Interviewer: What is the target, and where does the binder sit?

Designer: It is the molecular chaperone Tir from Sutterella sp. A 70-residue minibinder lays two helices across a largely hydrophobic surface of target helices and loops. Every structure and binding outcome here is a prediction, with no measured affinity behind it.

Interviewer: The target sequence is: MQAEELVKRFCEREGIPFEVNASGSFSLDCDGLTVNIRSHDEGRRLSFAGEVSHGAPGEDCEPLYRAMFEAQHLYAGTFGAVFSINPDTGVLTLFRMIECEGLELEGFFDQLGNFVTVLELWTRVVARYDPQKAPQAGEPEQPFPPFAGAIRV

The starting binder is: MKRILLFVDSKAAEEIVKKIRETFKKIAERFESGDDDDDDDESKEIMKDIIDEMIEYAEWLLKNLEKKSQ

Predicted complex (target, then binder):
């Protein structure tokens, strides 16, 4: 199924409007986490992108970057996604490119779920490592694991 | 309320969380075997504490997912 059709069917099933922003991305808000979805190669591929930090990380980030590099090694800890640094803003990002051939709506849901899970957990890691770079909206200052409401199934 | 795992069944969610837990455990092993270098002591200890907390969180998630799948 082509990328735009997958996203349109996702929107229909979830009861949300299909709206592409000015930059050509469909933006999904997962409980305060923004995932940008974009079509590539005439709909043959799609990408997920999300910000792991609010701004550029501060000093002494080598242990954080090492952990991120280890997590993405051979895609094993990121479900095929990669971390990168936006060279224009310094913002840490998570990115995944997906082939749409043979991908159906249920597979799209699974891949999105994988991506959002990695994004949320690493956003929490970054927020704990450098609290000034945490997402600004309504962020709880609670330690793990007593905050049971952060992820639900 | 988070809906991160609502797109997958409970068994698939368990597999995702188990993989993430193993990833964090491997990362934690690196910080336990490292030297106490003055330049990195504070930052490494902070990162180790965070990773340990993420492992505990993943274990908590698995416990709650197992209850739902049974």
């Amino acid at each position: 199924m082509q990328a735009e059709e997958l996203v349109k069917r996702f929107c229909e099933r979830e009861g949300i409007p299909f709206e592409v922003n000015a930059s050509g991305s469909f933006s999904l808000d997962c409980d305060g986490l923004t995932v940008n979805i974009r079509s590539h190669d005439e709909g043959r591929r799609l990408s997920f992108a999300g910000e792991v930090s609010h701004g550029a990380p501060g000093e002494d980030c080598e242990p954080l970057y090492r952990a991120m590099f280890e997590a993405q090694h051979l895609y094993a800890g990121t479900f095929g996604a990669v971390f990168s640094i936006n060279p224009d803003t310094g913002v840490l990002t998570l990115f995944r490119m997906i082939e749409c051939e043979g991908l159906e709506l249920e597979g799209f849901f699974d891949q999105l779920g994988n991506f959002v899970t990695v994004l949320e957990l690493w956003t929490r890691v970054v927020a704990r490592y450098d609290p000034q770079k945490a997402p600004q909206a309504g962020e709880p200052e609670q330690p793990f694991p007593p905050f049971a409401g952060a992820i639900r199934v | 309320m988070k809906r991160i795992l609502l797109f997958v069944d409970s068994k698939a969610a368990e597999e995702i969380v188990k993989k993430i837990r193993e990833t964090f455990k491997k990362i934690a092993e690196r910080f336990e075997s490292g030297d106490d270098d003055d330049d990195d002591d504070e930052s490494k200890e902070i990162m180790k504490d965070i990773i340990d907390e993420m492992i505990e969180y993943a274990e908590w998630l698995l416990k709650n997912l197992e209850k739902k799948s049974q």

What happens with K to I at position 2 and F to Y at position 24?

Designer: Predicted binding is much weaker, with no reliable pose. Binder K2 has no steady partner, but F24 rests against target W122 and V125, where an added hydroxyl may be costly to bury. The start remains the parent, meaning the best design so far.

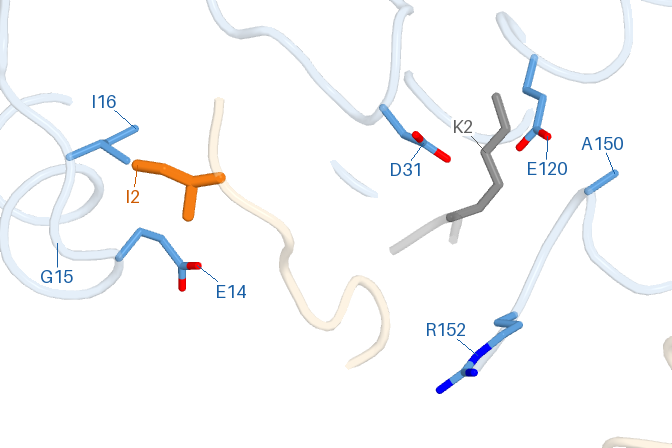
K to I at position 2 is overlaid on the parent's pose near target I16 and D31, with the old side chain gray, the new orange and target residues blue. Throughout, dashed lines are the polar contacts of just the one model drawn; a bond that most other predictions lack is treated as absent in the text.

Interviewer: And E to Q at position 53 with M to Y at position 54?

Designer: Computed binding drops sharply, and the placement becomes uncertain. In the binder's second helix, E53 forms a salt bridge with target R128, while M54 covers target L121 and V125. Losing the charge or adding a polar ring could each be responsible.

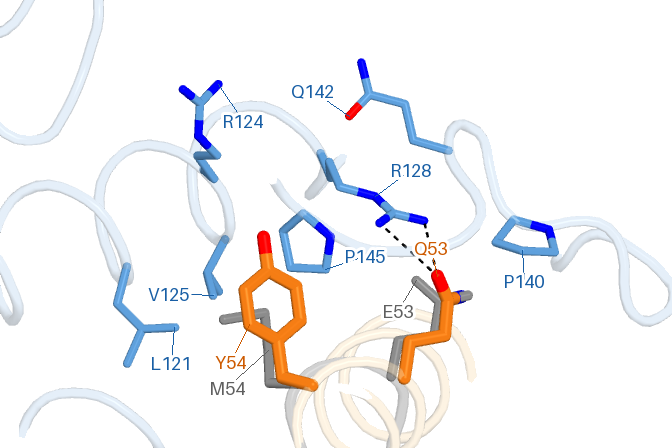
E to Q at position 53 and M to Y at position 54 appear with target L121, V125 and R128.

Interviewer: What about M to Q at position 47 and I to L at position 50?

Designer: The pair is predicted to weaken binding greatly, leaving no dependable pose. Binder M47 lies among target P63, L64, V125 and Y129, with binder I50 alongside. A polar amide probably suits that greasy patch poorly, though leucine's different shape may matter too.

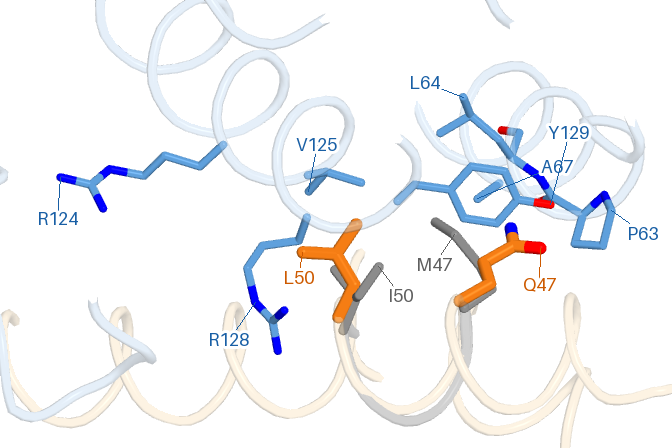
M to Q at position 47 and I to L at position 50 are overlaid on the parent's pose by target L64, V125 and Y129.

Interviewer: Take K to R at position 2, L to A at 5, M to F at 54 and L to D at 61.

Designer: Predicted binding is essentially unchanged, so the parent stays. Binder position 5 loses target I151, while binder D61 hydrogen-bonds to the target's F147 backbone. Binder F54 still covers target L121 and V125, suggesting that a nonpolar ring fits there.

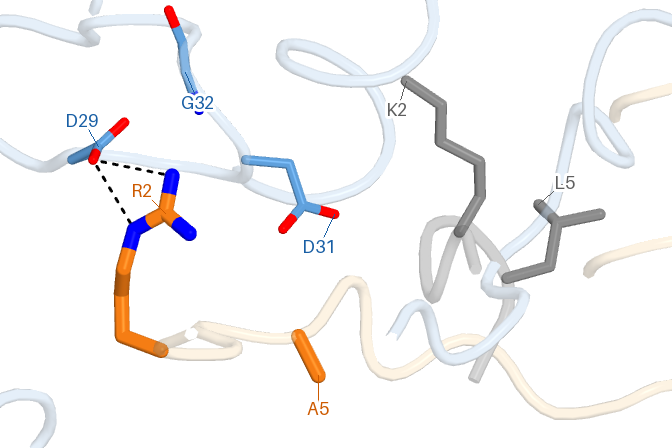
K to R at position 2 and L to A at position 5 appear near target D29 and D31, with the parent overlaid on the mutant's pose.

Interviewer: How about K to A at position 2, I to V at both 16 and 20, and E to R at 42?

Designer: Predicted binding is stronger, and this mutant becomes the parent. Binder A2 settles against target I16 and F26 and forms backbone hydrogen bonds with target S27 and D29, as paired strands do. The valines keep the first helix on target F79, T117 and L121, while binder R42 hardly engages. Strand pairing plausibly explains the gain, but no swap is isolated.

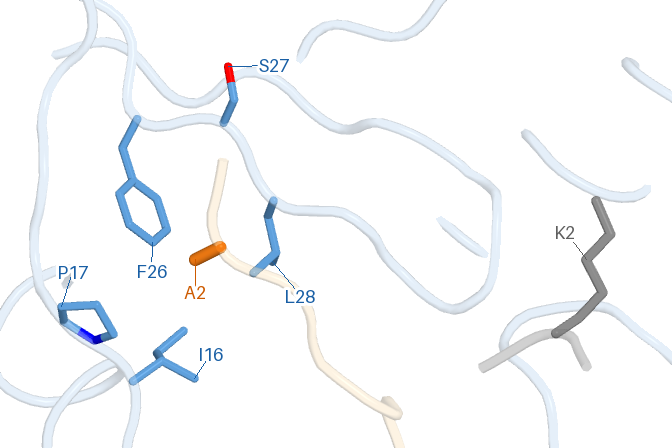
K to A at position 2 appears by target I16, F26 and S27, with the earlier binder overlaid on the mutant's pose.

Interviewer: Then L to Q at position 5 and T to S at position 23?

Designer: Computed binding goes up, and both swaps carry forward. Binder Q5 lies against target D31 as leucine does, while S23 in the first helix only grazes target A71 and G77. The binder's L6 backbone gains a hydrogen bond to target D31, but its A2 loses the one to target S27. These contacts offer no clear explanation.

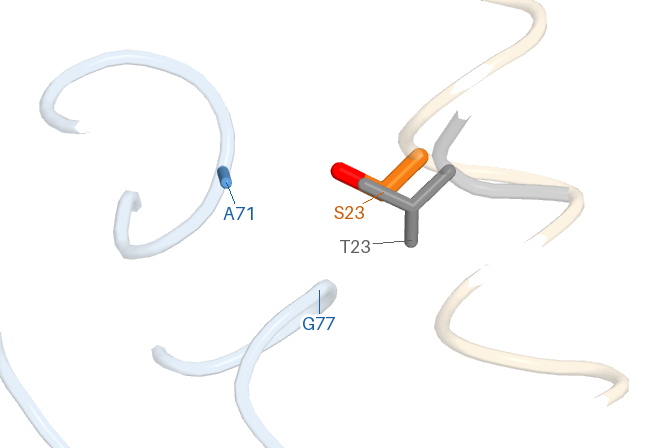
T to S at position 23 is shown with target A71 and G77.

Interviewer: What comes of V to F at position 8 and V to L at position 17?

Designer: Predicted binding is greatly reduced. Binder F8 keeps valine's neighbours, target G113 and A150, and binder L17 presses on target I151. The pose shifts, pulling binder V16 and K19 off target F79 and binder F24 off target V125. The added bulk may displace the first helix.

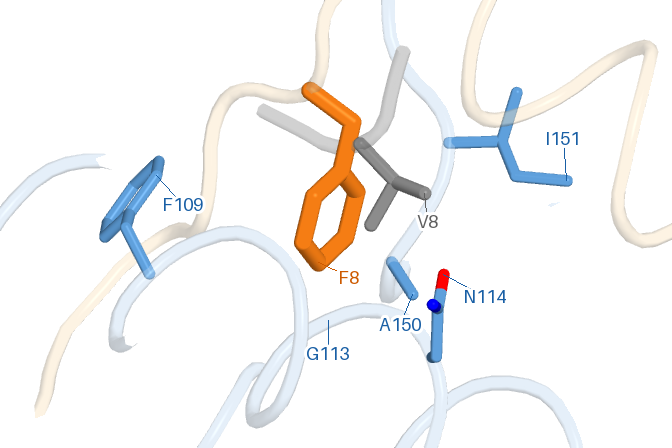
V to F at position 8 is shown among target G113, A150 and I151.

Interviewer: And A to D at position 2 with R to A at position 30?

Designer: Computed binding falls steeply, and no trustworthy pose emerges. Aspartate brings charge beside the target's hydrophobic I16, and removing binder R30 eliminates a salt bridge to target E70. Either could do the damage.

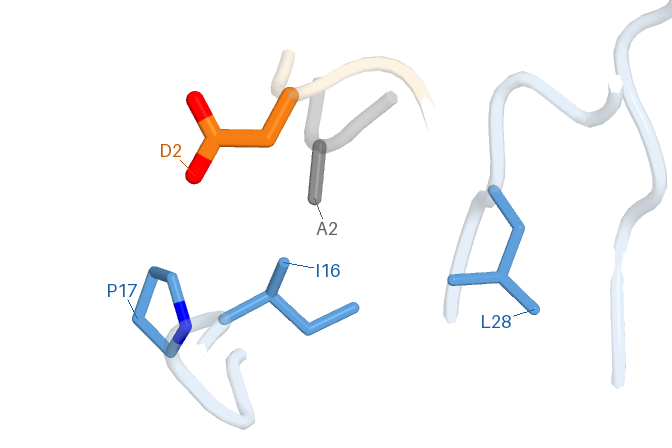
A to D at position 2 appears beside target I16, P17 and L28.

Interviewer: Consider I to R at position 4 and K to N at position 19.

Designer: That is predicted to weaken binding. Binder I4 nestles among target F10, I16, L28 and C30, whereas arginine skims the area and loses the backbone bonds to target D29 and D31. Binder N19 still meets target F79, so position 4 is the likelier cause.

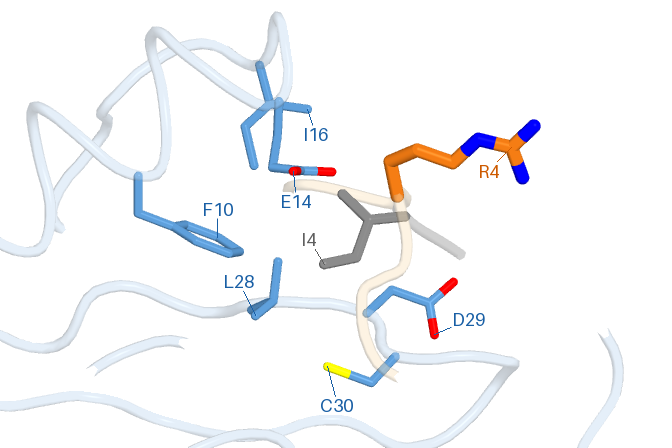
I to R at position 4 is shown with target F10, I16, L28 and C30.

Interviewer: What about M to P at position 1 and I to T at position 50?

Designer: Predicted binding is improved, making this the new parent. Binder P1 touches less of the target strand than methionine, yet binder A2 regains its backbone bond to target S27. Binder T50 keeps isoleucine's partners, target V125, R128 and Y129. Proline may steady the terminus, but backbone bonds to target D31 disappear, and neither swap can take sole credit.

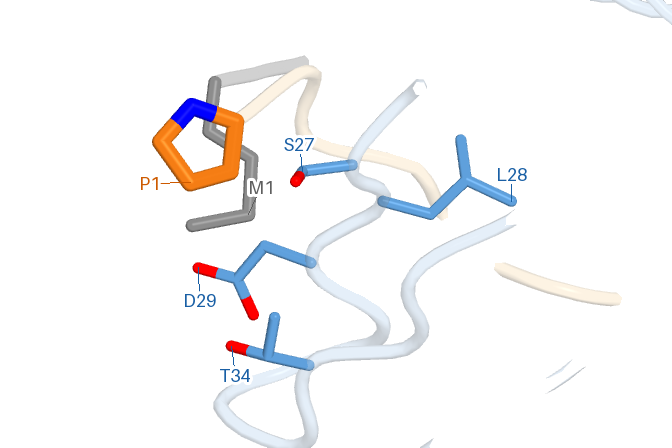
M to P at position 1 appears alongside target S27, L28 and D29.

Interviewer: How do L to F at position 6 and V to F at position 8 fare?

Designer: Computed binding goes down. In the binder's loop, F6 retains leucine's contacts with target C30, F109, L112 and V116. Binder F8, however, loses target I151 and a backbone bond to target R152. Two rings may crowd this stretch.

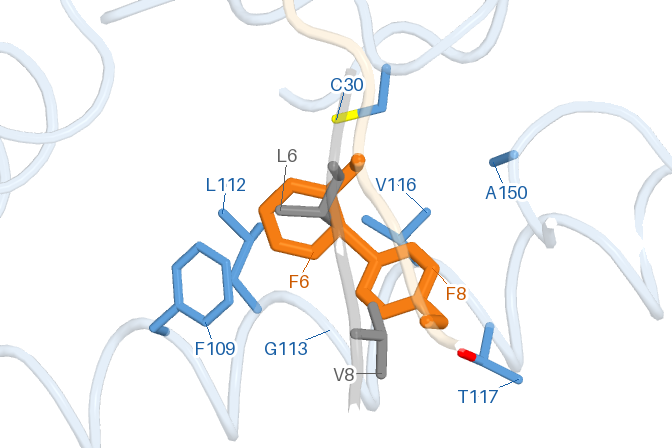
L to F at position 6 and V to F at position 8 are shown with target F109, G113 and V116.

Interviewer: Take I to N at position 4, V to L at 17, S to G at 43 and M to L at 47.

Designer: Predicted binding is far weaker. Binder N4 keeps its backbone bond to target D29 but lets go of target F10, L28 and C30, suggesting that the hydrophobic side chain matters. Binder G43 also loosens contact with target D60 and P63. Both leucines make hydrophobic contacts, though they may share the blame.

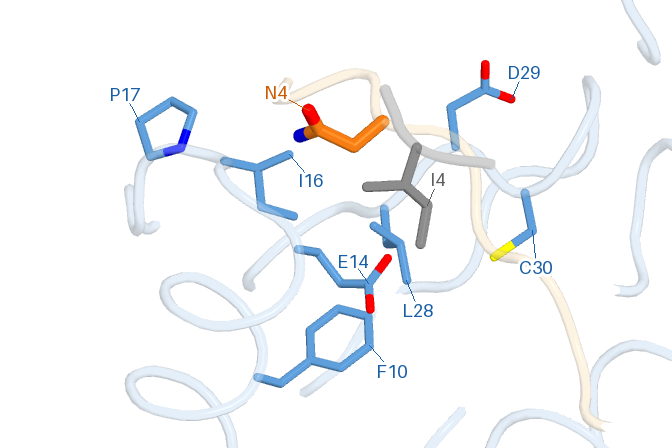
I to N at position 4 appears with target F10, I16, L28 and D29.

Interviewer: And A to G at position 13 with K to R at position 68?

Designer: Predicted binding is reduced. Binder position 68 trades contact with target V153 for a hydrogen bond to the target's R152 backbone. Binder A13 only brushes the target, but flexible glycine could destabilize the first helix.

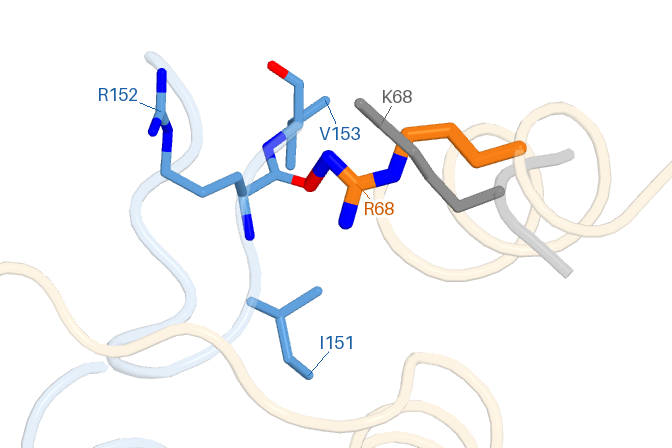
K to R at position 68 is shown near target R152 and V153.

Interviewer: What of A to I at position 13 and A to T at position 58?

Designer: Computed binding stays about level, and neither swap is kept. Binder I13 reaches target T117 and binder T58 grazes target L121, while binder V8 loses target G113. These changes may cancel.

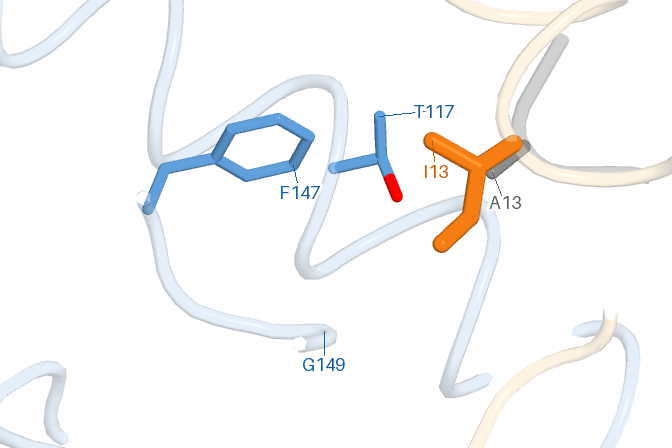
A to I at position 13 appears beside target T117 and F147.

Interviewer: Suppose A to I at position 13 comes with V to F at position 8.

Designer: Predicted binding is again roughly unchanged, so the parent stands. Binder F8 meets target F109, G113 and V116 while preserving the backbone bond to target R152, and binder I13 spans target G113, T117 and V153. A ring apparently fits in this setting, although binder I4 loses target F10 and C30.

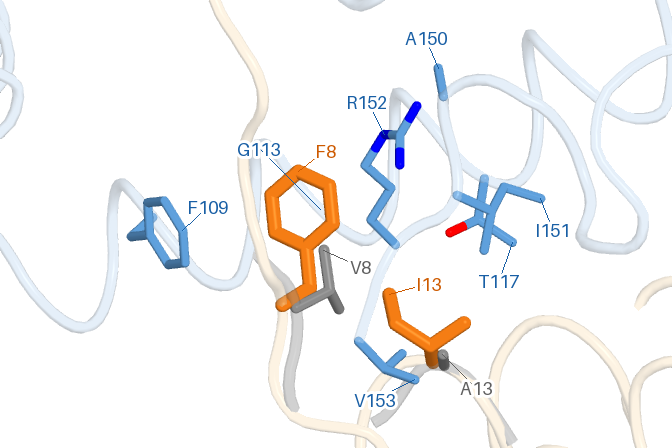
V to F at position 8 and A to I at position 13 appear with target F109, G113, T117 and R152.

Interviewer: And V to F at position 8 with M to L at position 47?

Designer: This combination is predicted to weaken binding. Here binder F8 loses target I151 and the backbone bond to target R152. Binder L47, shorter and branched, no longer reaches target A67. Both losses may contribute.

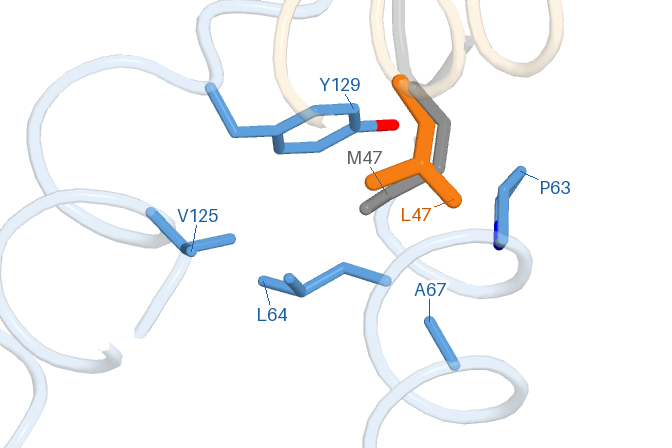
M to L at position 47 is shown among target P63, L64, A67 and Y129.

Interviewer: What happens with L to R at position 6 and S to A at position 43?

Designer: Computed binding declines. Binder R6 makes backbone hydrogen bonds to target D31 and R152 but abandons the target's C30, F109, L112 and V116, probably because charge suits that hydrophobic patch poorly. Binder A43 also loses target D60.

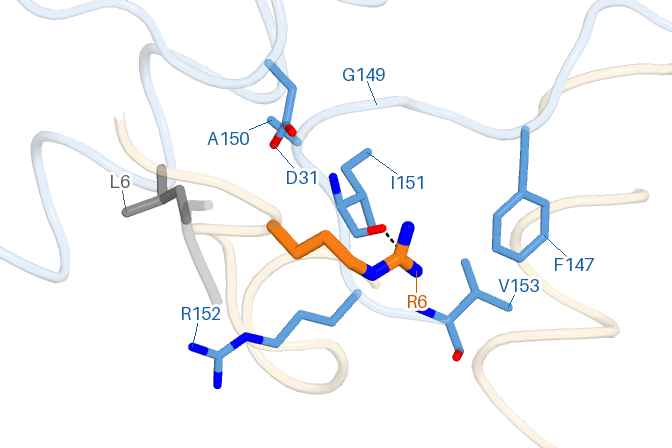
L to R at position 6 appears near target D31 and R152, with the parent overlaid on the mutant's pose.

Interviewer: How about K to I at position 19 and L to F at position 65?

Designer: Predicted binding is weaker. Binder I19 keeps target F79 and adds target G77, while binder F65 holds target F147 but loses target V153. Binder E15 also leaves target F79, so the new contacts may not repay those lost.

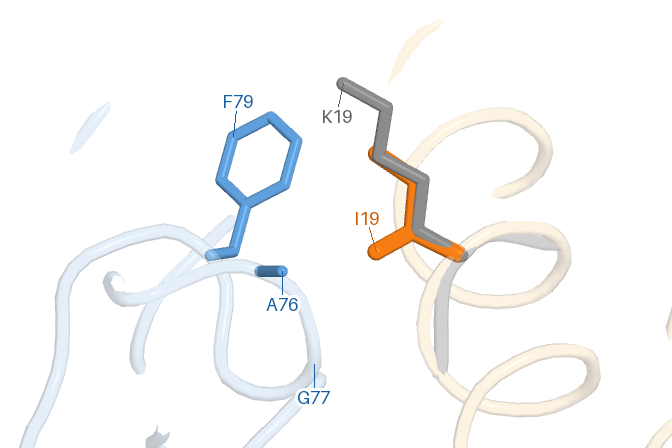
K to I at position 19 is shown with target A76, G77 and F79.

Interviewer: And A to G at position 2 with V to Y at position 8?

Designer: Computed binding goes down. Binder G2 loses target I16 and the backbone bond to target S27, perhaps because the strand grows floppier. Binder Y8 hydrogen-bonds to target T117 but gives up valine's fit against target G113 and I151.

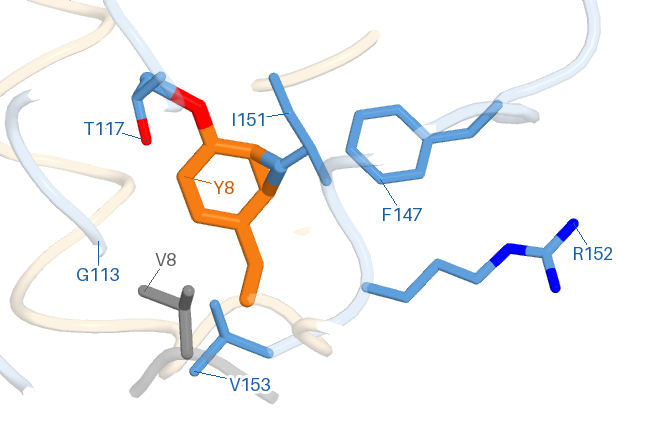
V to Y at position 8 appears with target G113, T117 and R152.

Interviewer: Which design comes out best overall?

Designer: The current parent, whose predicted binding is much stronger than the start's, with a confidently modelled interface. It carries M to P at position 1, K to A at 2, L to Q at 5, I to V at 16 and 20, T to S at 23, E to R at 42 and I to T at 50.

Its sequence is: PARIQLFVDSKAAEEVVKKVRESFKKIAERFESGDDDDDDDRSKEIMKDTIDEMIEYAEWLLKNLEKKSQ

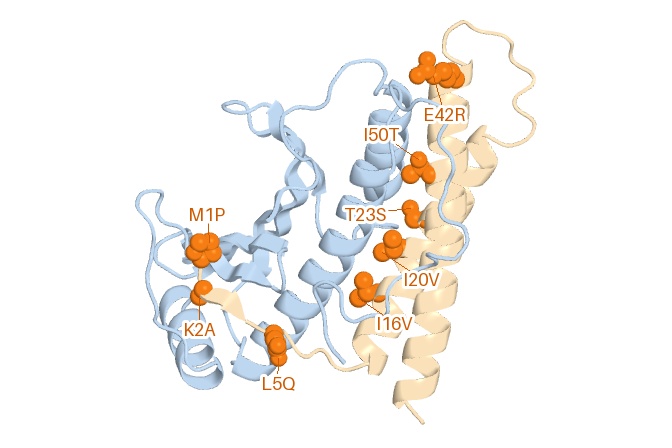
The whole final complex shows the target pale blue, the binder pale orange and side chains that differ from the start as orange spheres.

Interviewer: So what does this target want from a binder?

Designer: The swaps come in groups, so each preference is an inference. The predictions favor an N-terminal stretch whose backbone pairs with target S27, D29 and R152. Along it, they favor small alanine at binder position 2 and aliphatic side chains at 4 and 6, filling the hydrophobic patches around target F10 and F109. Valine suits position 8, where no mutant with a ring improves on its parent.

On the binder's helices, they favor nonpolar V16, V20, F24, M47 and M54 against target L64, F79, L121, W122 and V125, with L65 against target F147 and V153. Binder R30 and E53 supply opposite charges to target E70 and R128, and binder position 50 accepts threonine.

They disfavor mutants that put charged or polar groups into the hydrophobic anchors, remove those salt bridges, introduce glycine into the strand or helices, or enlarge binder V17 to leucine.